# Side-chain changes in an antibody Fv modelled against a glutaredoxin domain

Target, a glutaredoxin domain-containing protein from Bacillaceae: MSTSIIVYTQQSCSHCHRQMEWMNKKHIPFEERDISNEDCRNEFLDLEGKGTPLTLLKSKNTNEIITGFNEKMLAKRLLLD

Starting Fv: VH: EVQLVESGGALVQPGRSLRLSCAASGFDFKFENMHWVRQAPGKGLEWVSGINYNGTTIGYADSVKGRFTISRDNAKNSLYLQVNSLRAEDTALYYCVKFKDPFAFFDEEYQDYAYWGQGTLVTVSS VL: DIVMTQFPLSLPVTPGEPASISCRSSQSLLNKFGRNTLDWYLQKPGQSPQLLIYLVSNRASGVPDRFSGSGSGTDFTLKISRVEAEDVGVYYCMQSLNPPTFGQGTRLEIK

Modelled complex:
């Protein structure tokens, strides 16, 4: 059962670019959703997002949200499991 | 420790050009949006120009548009401002600035800060 | 561009007394995420500006709790509950929607 990964971002967000570079280096596939787009922004607000990056881990029955570029948390959830 | 060190300011005649430089250290410059802000002697702060992390979005104040060119070299951790056709009203201390990202998530492990250099003085006088 | 207007421009204060500085924008600073992008800076004599308050009311690291910010939309206030000698300098509000613009500055002086 695969987990899909969505990263909500902004072009002005330096931590977003840091996270995406880290994920690319670790070969972690993800979908970027730029919240300048209205639909992506509505999704972000529905998740009660207050800043970027915001990472959504979607599995069949559960969603997990990681706020900010928390490298330790991301590594634990994405590389050790 | 974060440092922003500006250079290239000088006393010049009207109509001349200068190249201002800013050397950055102590943070990941290539991920940061950067700005120039100037302050005329005894006056307030005026935003001059900004450039995003990869150089694809650039802005200028109307007072300098067409005369000033901002650029960056991420390999050298450097920000530049080419200031052409200088006028007396361009006399100012020019700051290299990273503003706090207004959209950065508040994270206890990683804090986003604002940084200002000490400035480089441009004096335009006949 | 968004015009930022500060008042007063000069603020003499007796040490130990409160101070209040107002900042008004020519249009709402509320962005699409429901945040007002208004910051306060202090420039002490002979120094570069330093960030005091970001996003209206959040104190930057190391800023004493006697500084507080409030407001929304177009009207914003910086308050100092008890002014100390080290608070002397010029206070600027800044908006960062696009392009960034500063207020004219408020010079705080000791009477």
């Amino acid at each position: 059962m695969s987990t899909s990964i969505i990263v909500y971002t902004q072009q002005s967000c330096s931590h977003c670019h840091r996270q995406m570079e880290w994920m690319n280096k670790k070969h972690i596939p993800f979908e970027e959703r730029d919240i300048s787009n209205e639909d992506c922004r509505n999704e972000f607000l529905d998740l009660e997002g207050k800043g970027t990056p915001l990472t959504l881990l979607k599995s069949k029955n559960t969603n997990e949200i990681i706020t900010g570029f928390n490298e330790k948390m991301l590594a634990k959830r994405l590389l050790l499991d | 420790e974060v440092q922003l060190v500006e250079s290239g300011g000088a006393l010049v005649q009207p109509g001349r050009s200068l190249r201002l430089s800013c050397a950055a250290s102590g943070f990941d410059f290539k991920f940061e949006n950067m700005h120039w802000v100037r302050q005329a002697p005894g006056k307030g702060l005026e935003w001059v120009s900004g450039i995003n992390y990869n150089g694809t979005t650039i802005g200028y104040a109307d007072s300098v548009k067409g005369r000033f060119t901002i650029s960056r070299d991420n390999a050298k951790n450097s920000l530049y401002l080419q200031v052409n056709s200088l006028r007396a009203e361009d006399t100012a201390l020019y700051y290299c600035v990273k503003f706090k990202d207004p959209f950065a998530f508040f994270d206890e492990e990683y804090q986003d800060y604002a940084y200002w250099g000490q400035g480089t003085l441009v004096t335009v006088s006949s | 561009d968004i015009v930022m207007t500060q008042f007063p421009l000069s603020l003499p204060v007796t040490p130990g007394e409160p101070a209040s500085i107002s900042c008004r924008s020519s249009q709402s600073l509320l962005n699409k995420f429901g945040r007002n992008t208004l910051d306060w800076y202090l420039q002490k004599p002979g120094q570069s500006p330093q960030l005091l308050i970001y996003l209206v009311s959040n104190r930057a690291s190391g800023v004493p709790d006697r500084f507080s910010g409030s407001g929304s939309g177009t009207d914003f206030t910086l308050k100092i509950s008890r002014v100390e000698a080290e608070d002397v300098g010029v206070y600027y509000c800044m908006q960062s929607l696009n392009p960034p613009t500063f207020g004219q500055g408020t010079r705080l002086e000791i009477k």

Antibody residues are marked HC (heavy chain) or LC (light chain), and unmarked residues belong to the target. Numbering is sequential along each chain. All structures and binding outcomes were computed, and none was measured experimentally.

In the starting model, CDR-H1 lay against the helix bearing Ser14, His17, Arg18 and Glu21. CDR-H3 followed the Lys50–Thr52 loop, and CDR-L1 met Gln10, Ile35 and Arg41. Each round was compared with the template, the best design up to that point.

## Round 1

HC Ala104→Met + LC Phe33→Met was predicted to be favorable for binding and became the template. In CDR-H3, alanine had only grazed His15 and Thr52, whereas methionine packed against Cys13, Ser14 and His15, plausibly filling unused space. In CDR-L1, LC Met33 kept Ile35 and exchanged Gln10 and Arg41 for Phe44. The two contributions were not separated.

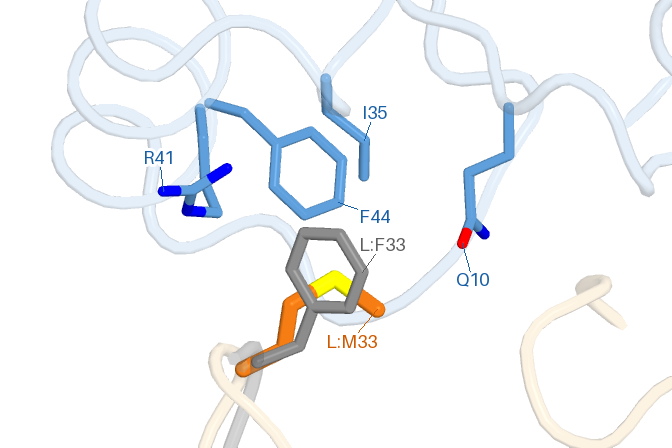
LC Phe33→Met beside Gln10, Ile35, Arg41 and Phe44, with the old side chain gray, the new one orange and target residues blue. Only one of the repeated predictions is pictured each time, with dashes for its possible hydrogen bonds; the text counts only contacts that most of the models share.

## Round 2

HC Gln111→Asn + LC Met33→Gln seemed to hurt predicted binding severely, leaving no reliable pose. HC Gln111 had merely brushed His15, so a polar amide facing the nonpolar Ile35 and Phe44 was the likelier cause, though it was not tested alone.

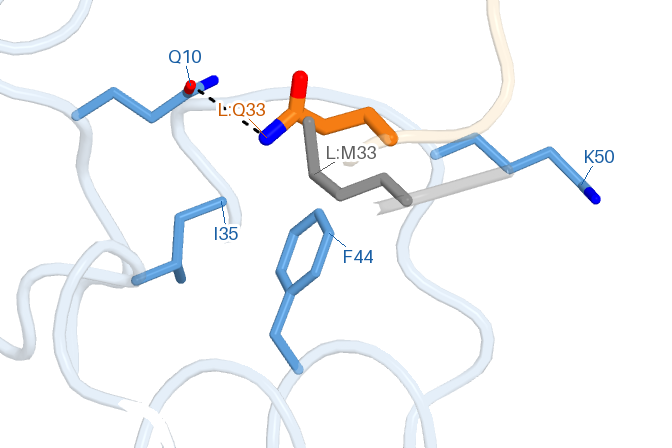
LC Met33→Gln with Gln10, Ile35, Phe44 and Lys50.

## Round 3

HC Tyr53→Trp + HC Phe103→Ile greatly destabilized the modelled complex, and the Fv could not be placed with confidence. HC Tyr53, in CDR-H2, had rested on His17, and HC Phe103 had formed a backbone hydrogen bond with Thr52. Either the larger ring or a β-branched residue in CDR-H3 might have disturbed the fit.

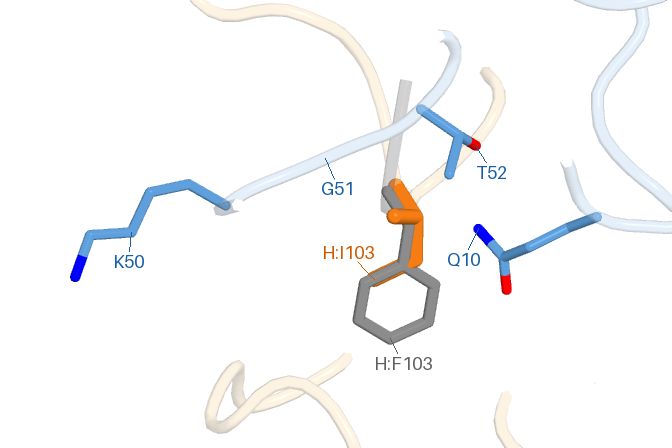
HC Phe103→Ile with Gln10, Lys50, Gly51 and Thr52.

## Round 4

HC Lys30→His + HC Asp101→Ser loosened the predicted hold on the target. The salt bridge from HC Lys30 to Glu21 became a hydrogen bond, while HC Ser101 bonded to the Ser12 backbone, which aspartate had only skimmed. HC Tyr110 lost Phe69. New hydrogen bonds to the Gln11 and His17 backbones apparently did not make up for the losses.

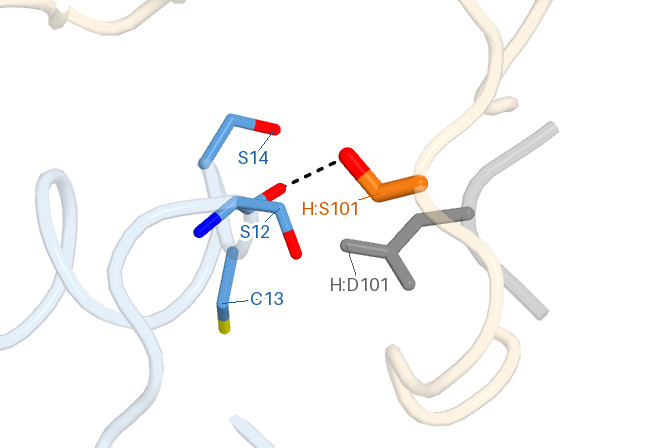
HC Asp101→Ser with Ser12, Cys13 and Ser14.

## Round 5

HC Asp28→Glu + HC Glu109→Ile was about neutral for predicted binding, and the template stayed. Glutamate preserved the salt bridge to Arg18 but not the packing against it. Isoleucine removed a negative charge near Glu71 without making a lasting contact. Both effects may have been small, or they may have cancelled.

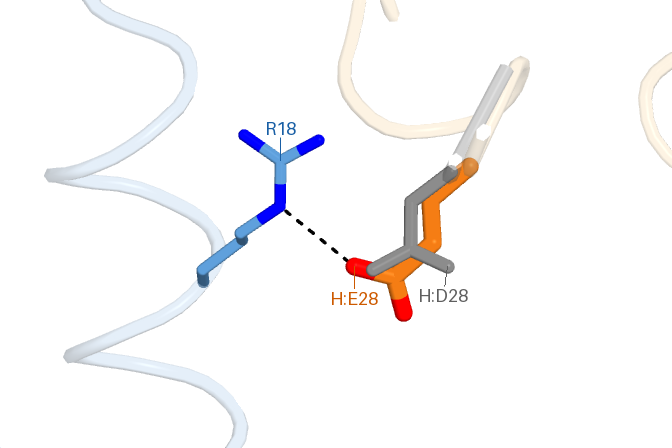
HC Asp28→Glu with Arg18.

## Round 6

HC Tyr53→Lys + HC Asp107→Asn appeared to hurt binding in the model. Lysine still lay against His17, though without a flat ring to offer it. HC Asp107 had scarcely reached Phe69 and Asn70, whereas asparagine packed on His15 and hydrogen-bonded to the Phe69 backbone. HC Tyr110 lost Phe69.

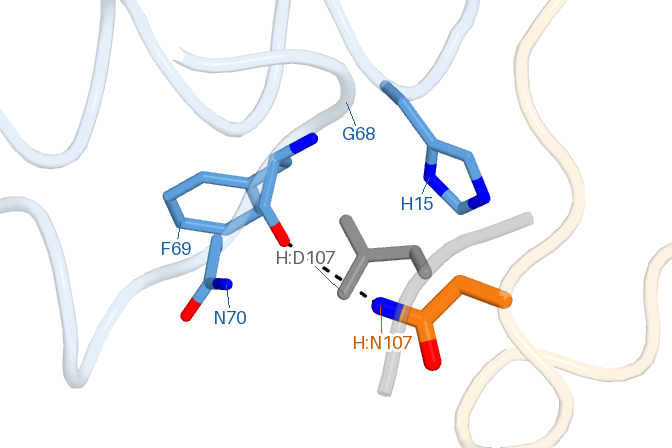
HC Asp107→Asn with His15, Gly68, Phe69 and Asn70.

## Round 7

HC Phe31→Leu + HC Asp107→Asn strongly destabilized the predicted complex, and no dependable pose emerged. HC Phe31 had covered Ser14, His17, Arg18 and Glu21 along the helix. Because HC Asn107 had allowed a pose in round 6, suspicion fell on the smaller, nonaromatic leucine.

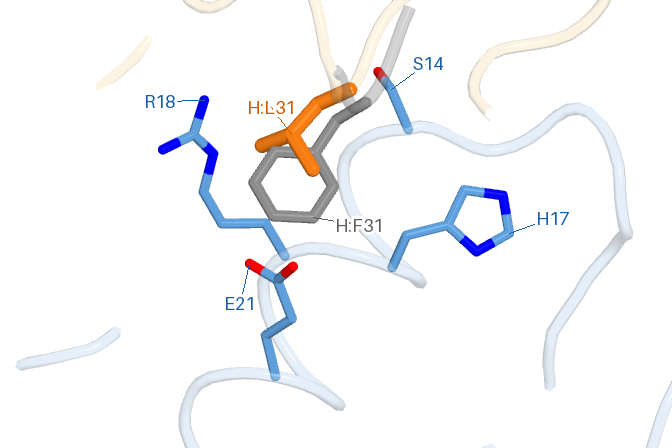
HC Phe31→Leu with Ser14, His17, Arg18 and Glu21.

## Round 8

HC Asp107→Asn alone tightened the predicted hold and was carried forward. Asparagine again met His15 and the Phe69 backbone, perhaps because its amide can donate a hydrogen bond, which a carboxylate cannot. HC Phe105 gained contacts with His15 and Pro53, although HC Tyr110 lost packing on His15 and Phe69. This result implicated HC Lys53 and HC Leu31 in the two preceding setbacks.

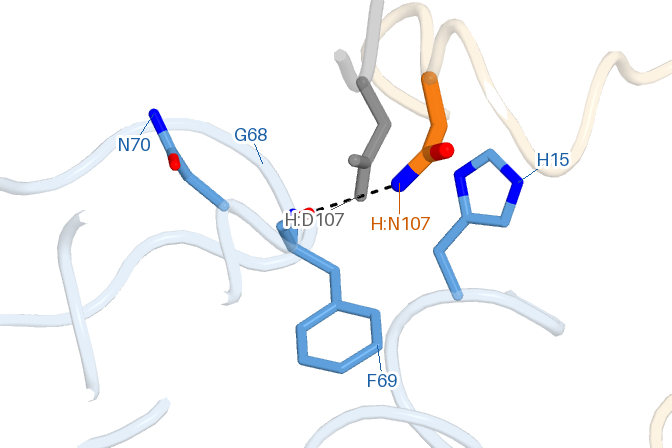
HC Asp107→Asn with His15, Gly68, Phe69 and Asn70.

## Round 9

HC Asp28→Thr + HC Tyr110→Pro was computed to be unfavorable for binding. Neither new residue engaged the target steadily. Arg18 lost both its salt bridge to HC Asp28 and its packing with HC Tyr110, whose backbone bond to His15 also disappeared. HC Phe105 lost its backbone bonds to His15 and Thr52, suggesting that proline had reshaped CDR-H3.

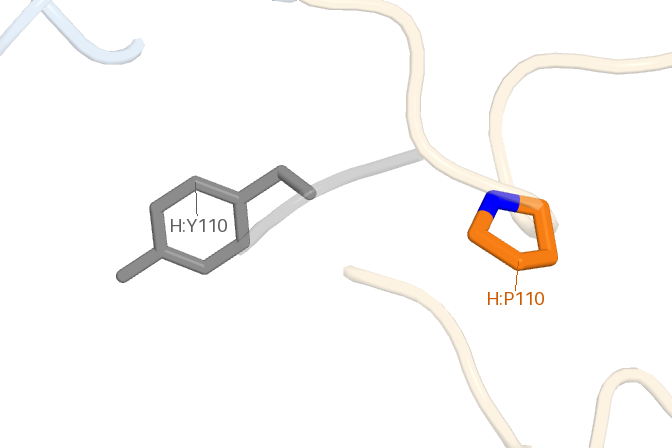
HC Tyr110→Pro, with the old binder laid onto the new pose and no target residue near enough to draw.

## Round 10

HC Met104→Glu seemed to weaken predicted binding. Glutamate retained packing on Cys13 and His15 and added hydrogen bonds to Ser14 and His15, but HC Asp28, HC Phe31 and HC Asp101 each lost packing. The cost of stripping water from a carboxylate may have outweighed the new bonds.

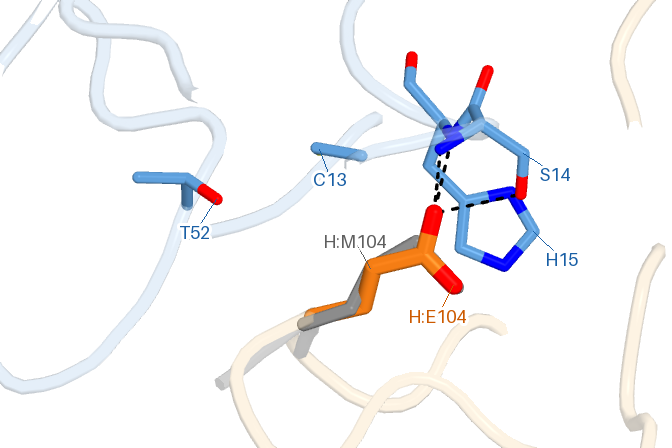
HC Met104→Glu with Cys13, Ser14, His15 and Thr52.

## Round 11

LC Met33→Leu left the modelled complex about as stable as before and was not adopted. Leucine touched Ile35, Arg41 and Phe44, just as methionine did in this template. The patch appeared to accept either aliphatic side chain.

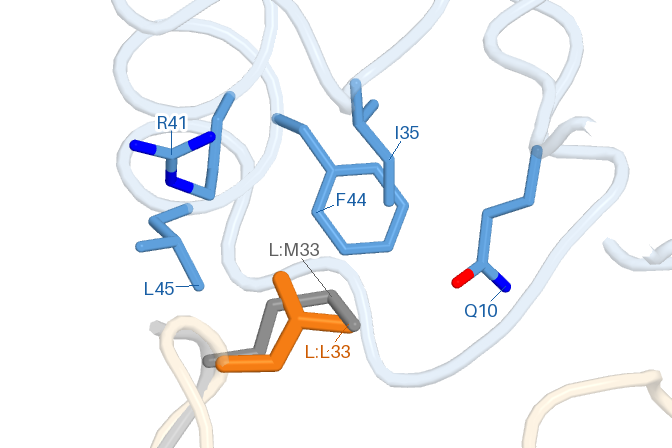
LC Met33→Leu with Gln10, Ile35, Arg41, Phe44 and Leu45.

## Round 12

HC Asn33→Gly + HC Phe105→Tyr made the predicted hold tighter and gave a new template. Tyrosine kept phenylalanine's packing on Lys50 through Pro53, Thr67 and Gly68, and its backbone bond with Thr52. It lost the bond to His15 but reached Leu54 and hydrogen-bonded to the Lys50 and Gly51 backbones, presumably through its hydroxyl. Glycine gave up only faint contact with Gln11 and Ser12, and its share of the gain was unknown.

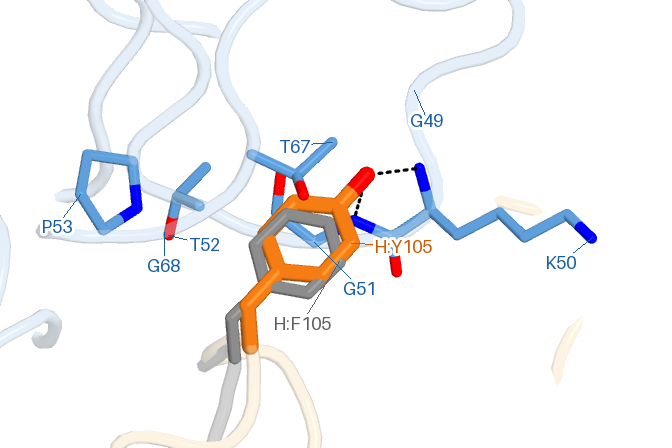
HC Phe105→Tyr with Gly49 through Pro53, Thr67 and Gly68.

## Round 13

HC Thr56→Lys + HC Tyr105→Phe was highly unfavorable for predicted binding. Phenylalanine regained the bond to His15 but forfeited Leu54 and the hydrogen bonds to Lys50 and Gly51. In CDR-H2, threonine had grazed Gln11, and lysine found no steady partner. The result was consistent with a useful hydroxyl, although the lysine may also have contributed.

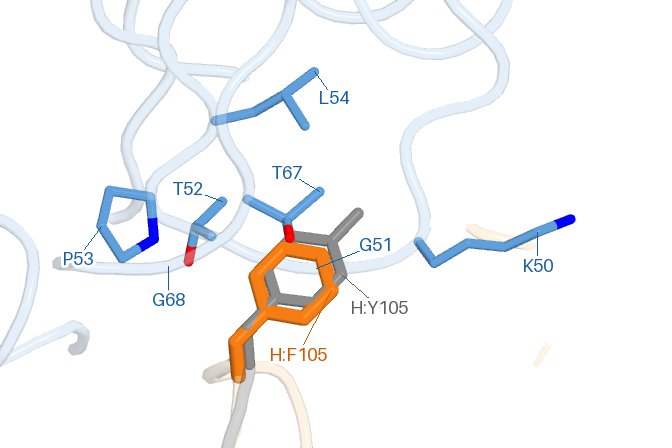
HC Tyr105→Phe with Lys50 through Leu54, Thr67 and Gly68.

## Round 14

HC Tyr53→Ala appeared to hurt modelled binding. Alanine no longer reached His17, and neighboring HC Asn52 lost its hydrogen bond to Gln11. Together with the lysine variant, this suggested that the tyrosine ring suited His17 better than a methyl group or a flexible cation.

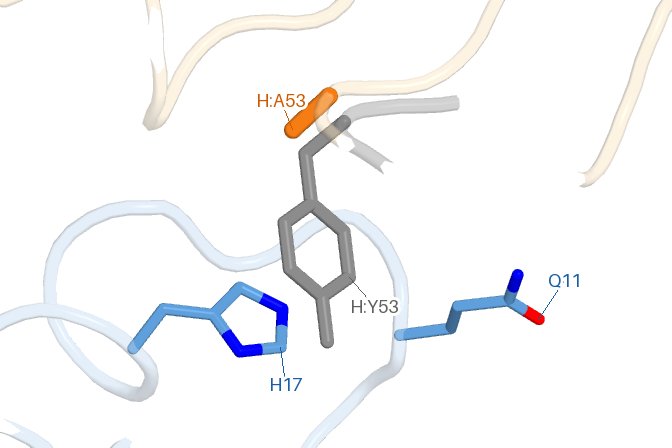
HC Tyr53→Ala with Gln11 and His17.

## Round 15

HC Phe31→Leu + HC Asn107→Leu sharply destabilized the computed complex, with no trustworthy pose remaining. The pair removed both the ring on the helix and the amide that had met His15 and the Phe69 backbone. The outcome echoed round 7, but could not be assigned to one leucine.

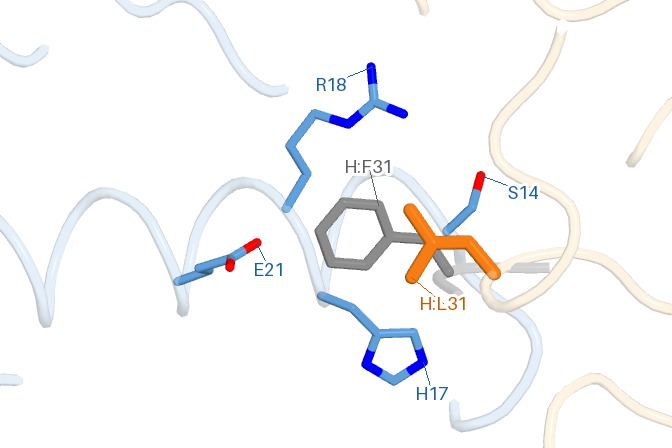
HC Phe31→Leu with Ser14, His17, Arg18 and Glu21.

## Round 16

HC Met104→Thr left the predicted hold much looser. Threonine kept His15 but lost Cys13 and Ser14, and HC Asp101 lost its hydrogen bond to Ser12. Like the original alanine, it was probably too short to span this surface.

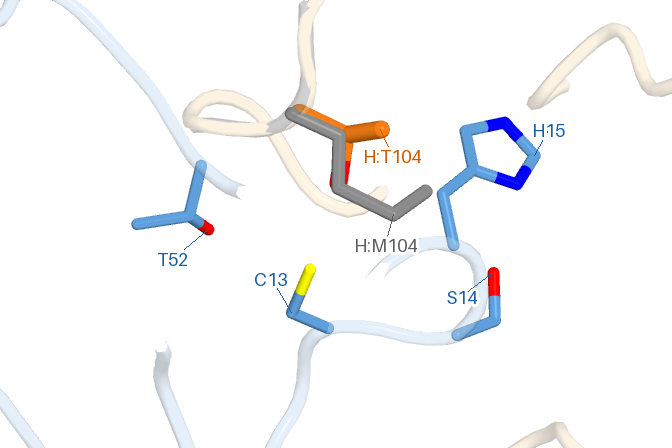
HC Met104→Thr with Cys13, Ser14, His15 and Thr52.

## Final design and preferences of the site

The best design came from round 12 and carried HC Asn33→Gly + HC Ala104→Met + HC Phe105→Tyr + HC Asp107→Asn + LC Phe33→Met. Its interface was modelled confidently, and it was predicted to bind far better than the starting Fv.

Final Fv: VH: EVQLVESGGALVQPGRSLRLSCAASGFDFKFEGMHWVRQAPGKGLEWVSGINYNGTTIGYADSVKGRFTISRDNAKNSLYLQVNSLRAEDTALYYCVKFKDPFMYFNEEYQDYAYWGQGTLVTVSS VL: DIVMTQFPLSLPVTPGEPASISCRSSQSLLNKMGRNTLDWYLQKPGQSPQLLIYLVSNRASGVPDRFSGSGSGTDFTLKISRVEAEDVGVYYCMQSLNPPTFGQGTRLEIK

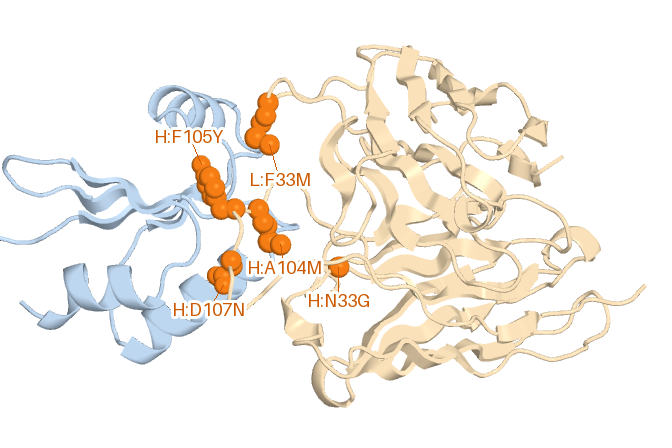
The whole final complex, with the target pale blue, the binder pale orange and side chains that differ from the start as orange spheres.

In CDR-H3, the predictions favored a long, uncharged side chain at HC 104 over Cys13–His15, tyrosine at HC 105 along the Lys50–Leu54 segment, and a neutral amide at HC 107 beside the Phe69 backbone. On the helix, they favored keeping HC Phe31 and HC Tyr53 around His17. With less direct support, they also favored an acid at HC 28 for Arg18 and lysine at HC 30 for Glu21. Methionine or leucine at LC 33 suited Ile35 and Phe44.

The predictions argued against threonine or glutamate at HC 104, alanine or lysine at HC 53, and leucine at HC 31. Glutamine at LC 33, tryptophan at HC 53, isoleucine at HC 103 and proline at HC 110 were suspect, though seen only in paired changes. Overall, the models favored well-fitted packing and neutral hydrogen-bond donors facing the target backbone, and extra hydrogen bonds did not rescue changes that gave up packing or charge pairing.